Q: How does a binder grip a surface where hydrophobic side chains sit among acidic ones and loop backbone? The target is a DUF4352 domain-containing protein from Acinetobacter rudis.

Target sequence: MITVNSYAEKLEIISSWFDEGPSNDEGIPLYVFTINLTQVDHKLIGEYCYVSNYGKRDDCNNPIRGKKISTGLYQVDFNSSFGGKNGLAEIKFLDKKMYWIVHRFPRYGAYSIPKESTLVLD

Starting 75-residue minibinder: MIEIIDRGDAIVYRFTPEDNRDVVFVLYYFPESGKKSLFIKRPGSKRWQPVPYETAREIAARFFYLEDGRLRPIE

The two are predicted to dock like this:
Amino acid sequence: MITVNSYAEKLEIISSWFDEGPSNDEGIPLYVFTINLTQVDHKLIGEYCYVSNYGKRDDCNNPIRGKKISTGLYQVDFNSSFGGKNGLAEIKFLDKKMYWIVHRFPRYGAYSIPKESTLVLD
Amino acid sequence: MIEIIDRGDAIVYRFTPEDNRDVVFVLYYFPESGKKSLFIKRPGSKRWQPVPYETAREIAARFFYLEDGRLRPIE
Repeated sequence: MITVNSYAEKLEIISSWFDEGPSNDEGIPLYVFTINLTQVDHKLIGEYCYVSNYGKRDDCNNPIRGKKISTGLYQVDFNSSFGGKNGLAEIKFLDKKMYWIVHRFPRYGAYSIPKESTLVLD
Repeated sequence: MIEIIDRGDAIVYRFTPEDNRDVVFVLYYFPESGKKSLFIKRPGSKRWQPVPYETAREIAARFFYLEDGRLRPIE
């Protein structure tokens, strides 16, 4: 009689990613896009922060949640602190970079988020 | 100690706390809205990081007070 018990090892990956625009004469970037993630199993949770126009607008503390579509590829949903809801984006990890692209901008409210971005590990 | 740059729609303050000389702060103050936006550059980093609004307000209050629509250094 053979009884097989297996434990799937839960691997939690925590990472922080950023992209920034060109700096002004004071050295401050035009924008800073930051994404903090926790990846476990087929899920992705985290938050984004987008500071733009040298700090004049900040859309931060915004949870993101997503699921794996395939290796290195996630579909995520998000809301904006400015009131926009039901944003949809894709996150792809490739060659130590994260590619962000919005498929559906938040609706029924404002938002400040880039259409697409290439982020590097912080 | 505090460098002040007038950009028209914003006043920019660059400063380093005396108790941590390896950190540089840049504060953008937007007089029309009253908004304060703070960036920090930590030791060993070449990037500027935005500081969360609540922490930015606490830090700004350690170095500045508001008078006549402008931030004035406490010292």

A: The starting design meets it with strands and loops bearing aromatic and charged side chains. Every structure and binding effect described here is computed rather than measured.

Q: Is binding worse or better with R7E?

A: Worse, by prediction. The binder's loop residue R7 forms a salt bridge with target E26, and the mutant cannot be placed reliably. Two facing carboxylates probably repel.

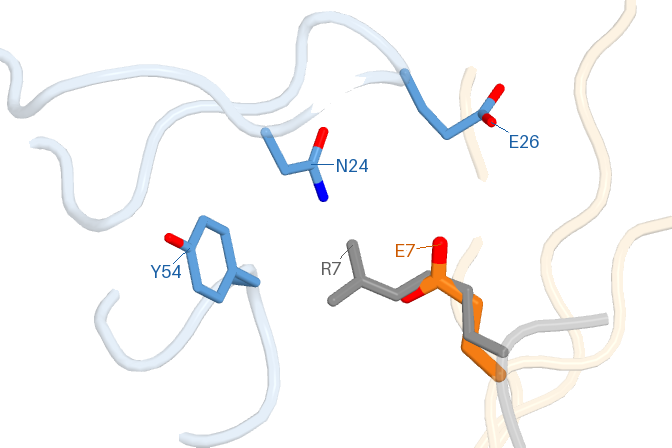
R7E, with the old side chain gray, the new one orange, and target N24, E26 and Y54 blue. Here and below, any dashes link polar atoms that lie close in one sampled model; the text goes by what most predictions agree on, which may be fewer bonds.

Q: Say whether F30L with F39E hurts or helps.

A: Neither, in the predictions, so the starting design stays. On binder strand 3, L30 keeps the contacts with target G55 and K56. On strand 4, F39 lies against target I28, V51, Y54 and G55, whereas E39 only grazes that patch. The binder shifts, gaining some contacts and losing others, which may mask a cost.

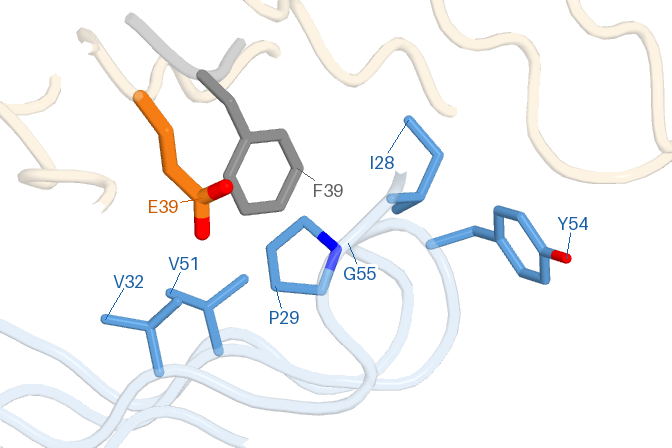
F39E beside target I28, P29, V32, V51, Y54 and G55.

Q: Would F39V be preferred over the best design so far?

A: No, the starting design is predicted to bind better. The mutant has no dependable pose, perhaps because valine cannot span the hydrophobic patch as the ring does.

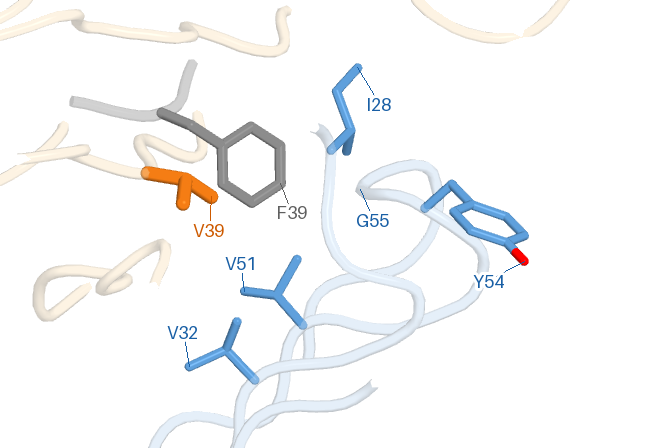
F39V beside target I28, V32, V51, Y54 and G55.

Q: Before I order F30K, does it hurt binding?

A: Yes, predicted binding suffers, and no clear pose emerges. The binder's F30 rests on target G55 and K56, so lysine plausibly trades that packing for a clash of positive charges.

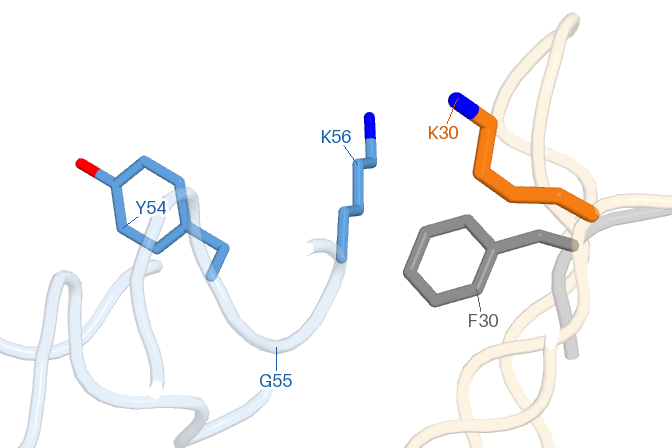
F30K near target Y54, G55 and K56.

Q: Is V26P predicted to be the better binder?

A: No, predicted worse, with its placement uncertain. The binder's V26 touches target I28 from strand 3. Proline lacks a backbone NH and may distort that strand.

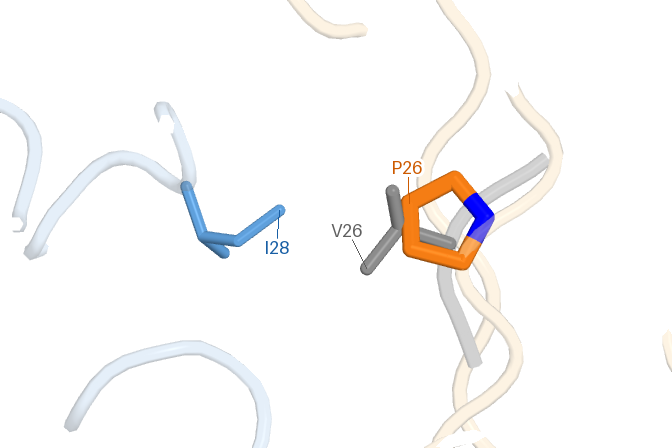
V26P next to target I28.

Q: Is binding impaired by F39W?

A: Not at all; predicted binding is greatly enhanced, making this the best design so far. Tryptophan keeps target I28, V51 and Y54, reaches P29 and V32, and hydrogen-bonds to the Y54 backbone. Its larger ring and NH seem to suit a hydrophobic patch edged by backbone. Elsewhere, hydrogen bonds rearrange, and binder R47 gains a salt bridge to target E20.

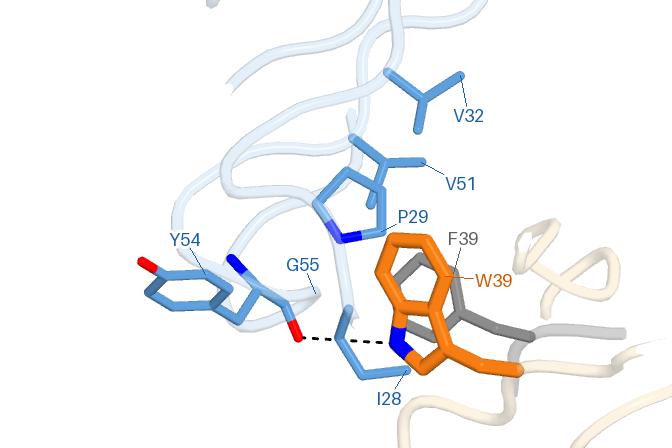
F39W among target I28, P29, V32, V51, Y54 and G55.

Q: Is binding worse or better with F30W plus R47N?

A: Predicted worse. The binder's W30 keeps the contacts with target G55 and K56. Its loop residue R47 lies against target F18 and pairs with E20 and D122, whereas N47 hardly reaches the surface. Those lost salt bridges are the likely cause, though the substitutions are not separated.

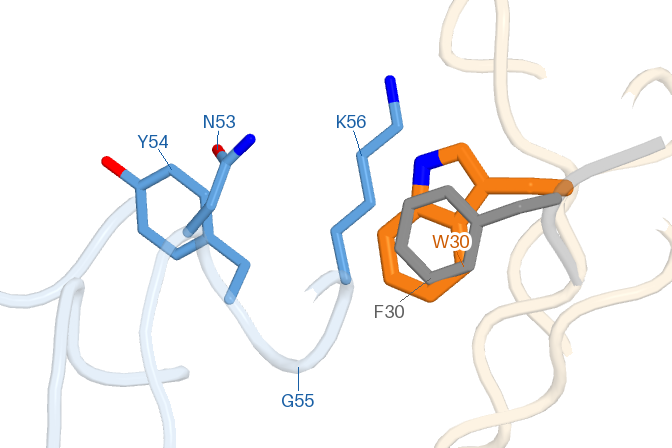
F30W near target N53, Y54, G55 and K56.

Q: Does Q49K hurt or help?

A: It is predicted to help, and is carried forward. The binder's loop glutamine only brushes target D122, while lysine forms a salt bridge, apparently supplying charge this acidic spot can use.

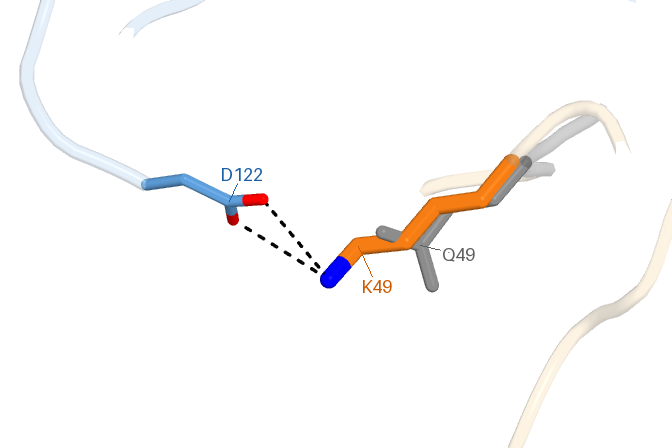
Q49K next to target D122.

Q: Would W39L be preferred for engaging the target?

A: No, the best design so far is predicted to bind far better. The mutant finds no trustworthy pose. Leucine is hydrophobic, but probably too small to replace the ring's contacts with target I28, P29, V32, V51 and Y54.

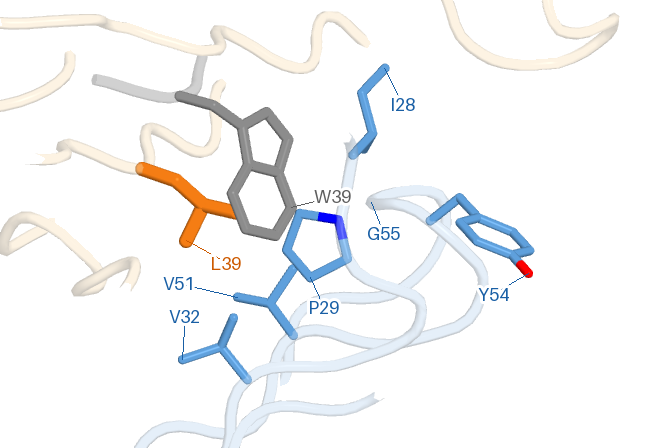
W39L among target I28, P29, V32, V51, Y54 and G55.

Q: Before R7N goes on the order sheet, does it hurt?

A: No, it is predicted to be essentially neutral, and is not kept. The salt bridge to target E26 dwindles to a marginal contact. This suggests the bridge is dispensable, and that R7E suffers from its added negative charge.

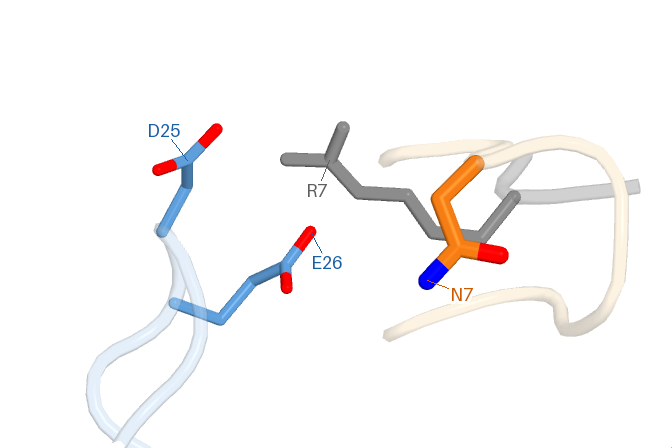
R7N near target D25 and E26.

Q: Is S37D predicted to be the better binder?

A: No, predicted far worse, with no reliable pose. The binder's S37 sits on strand 4 against target G55. A larger, charged group is probably hard to bury so close to backbone.

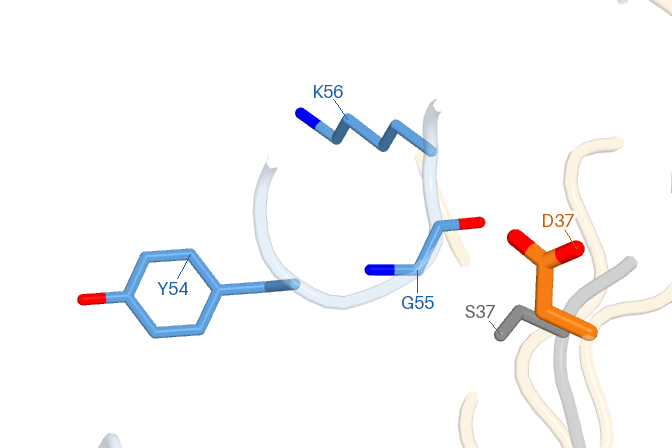
S37D beside target Y54, G55 and K56.

Q: Is binding impaired by W48F with Y53Q?

A: No, modelled binding is enhanced, and both are kept. In the binder's loop, F48 retains the packing against target G27 and I28. On helix 1, Y53 scarcely meets target D58, whereas Q53 rests against it and forms a hydrogen bond. That bond may explain the gain, but neither substitution is assessed alone.

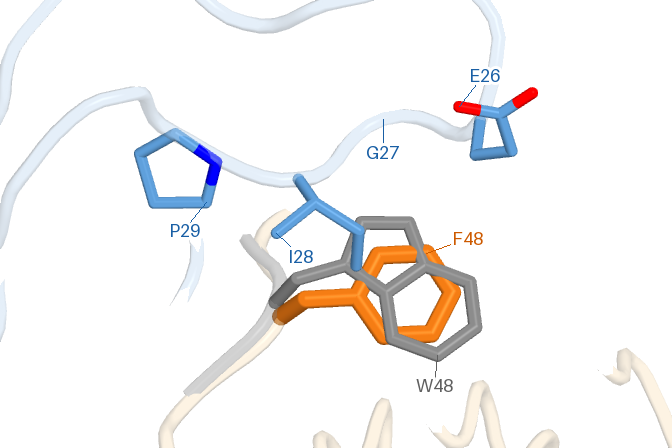
W48F beside target E26, G27, I28 and P29.

Q: Is binding worse or better with D19E and D22N?

A: Neither; the prediction is about unchanged, and they are left out. These binder loop positions make no lasting target contact before or after.

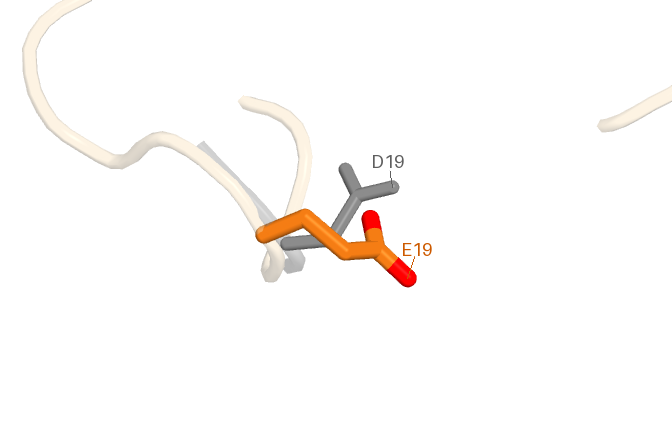
D19E, with no target residue close enough to draw.

Q: Say whether S33E hurts or helps.

A: Neither, as modelled, so serine stays. This binder loop position gains a contact with target K56, while binder K35 loses its hydrogen bond to the target's G55 backbone. The two changes may cancel.

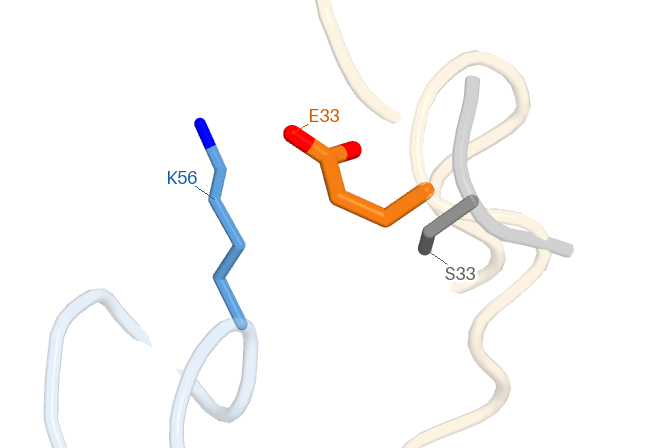
S33E next to target K56.

Q: Would E58R be preferred over the best design so far?

A: No; neither is predicted to bind better. This position on binder helix 1 has no consistent target contact with either charge.

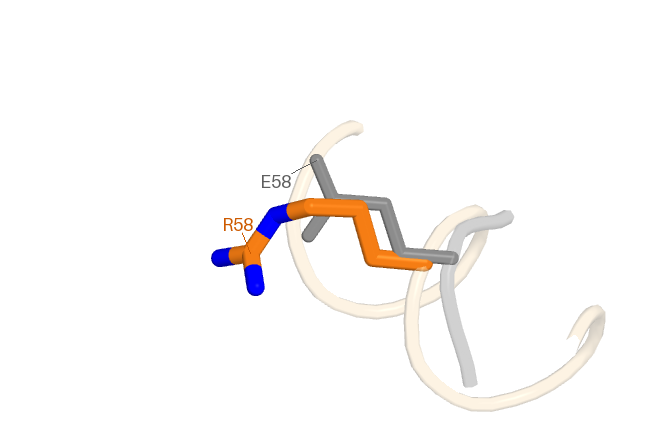
E58R, with no target residue near enough to show.

Q: Before I order F30L with R47K, does the pair hurt?

A: Yes, predicted binding suffers badly. The binder's L30 keeps target K56 but loses G55, and its K47 pairs with target E20 but gives up F18 and D122. Neighboring contacts shift too. F30L appears in an earlier neutral pair, which points toward R47K, but that mutant sits differently, so the blame is uncertain.

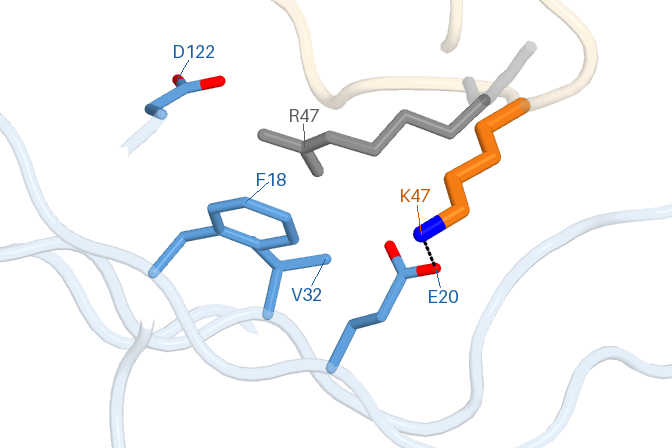
R47K near target F18, E20, V32 and D122.

Q: Is R47Y predicted to be the better binder?

A: No, predicted worse. Tyrosine only skims target E20, losing both salt bridges and the contact with target F18. A neutral ring seems a poor substitute for arginine between two carboxylates.

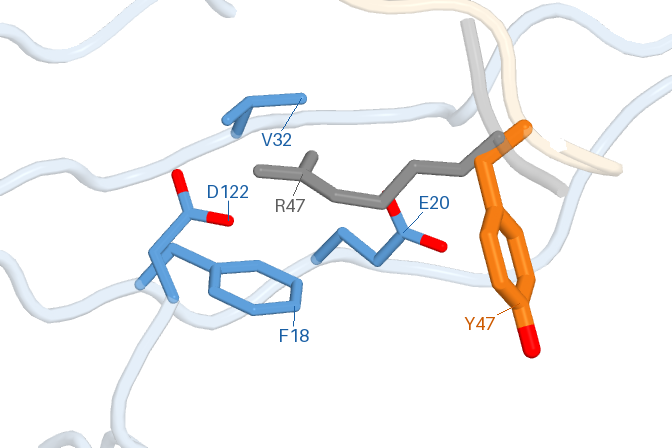
R47Y near target F18, E20, V32 and D122.

Q: Is binding impaired by F48D?

A: Yes, severely, in the prediction. The ring's packing against target G27 and I28 gives way to an aspartate touching target P29, close to E20. The salt bridges from binder R47 to target E20 and binder K49 to target D122 also vanish. Repulsion and lost packing probably both contribute.

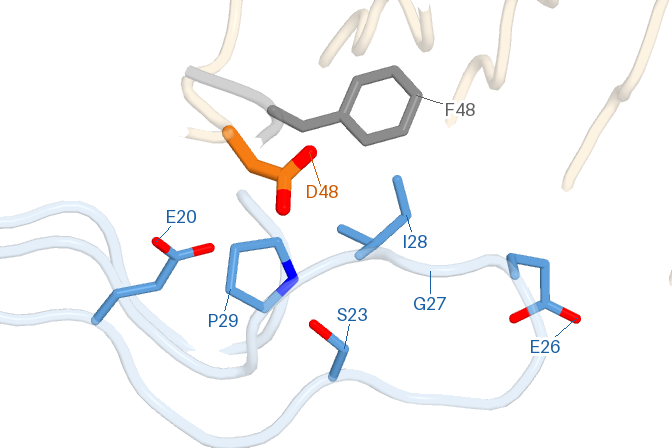
F48D among target E20, S23, E26, G27, I28 and P29.

Q: Which design is best overall?

A: The one carrying F39W, W48F, Q49K and Y53Q. Its interface is modelled with confidence, and it is predicted to bind far better than the start.

Its sequence: MIEIIDRGDAIVYRFTPEDNRDVVFVLYYFPESGKKSLWIKRPGSKRFKPVPQETAREIAARFFYLEDGRLRPIE

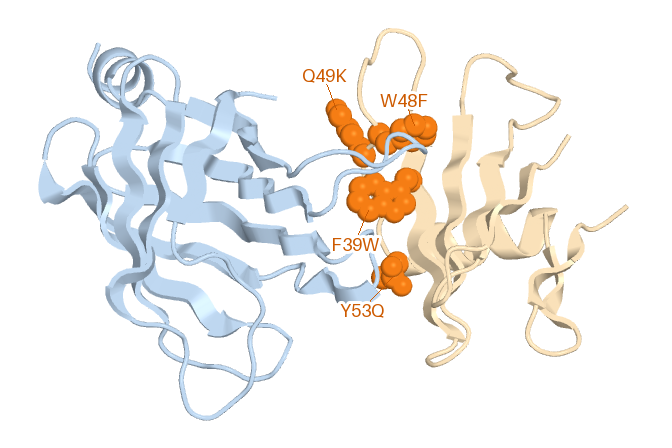
The whole final complex, with the target pale blue, the binder pale orange, and side chains that differ from the start as orange spheres.

Q: What does this target want from a binder?

A: The predictions favor an aromatic center with polar partners around it. Tryptophan at binder position 39 covers the target's I28, P29, V32, V51 and Y54 and bonds to backbone. Around it, binder V26, Y28 and F48 lie against target I28, while binder F30 and a small S37 meet target G55. For the target's acidic E20 and D122, the predictions favor arginine at binder position 47 and lysine at 49. Glutamine at 53, favored together with F48, bonds to target D58.

They disfavor acids at binder positions 7, 37 and 48, lysine at 30, proline at 26, valine or leucine at 39, and replacing R47. Substitutions that stay clear of the target make little predicted difference.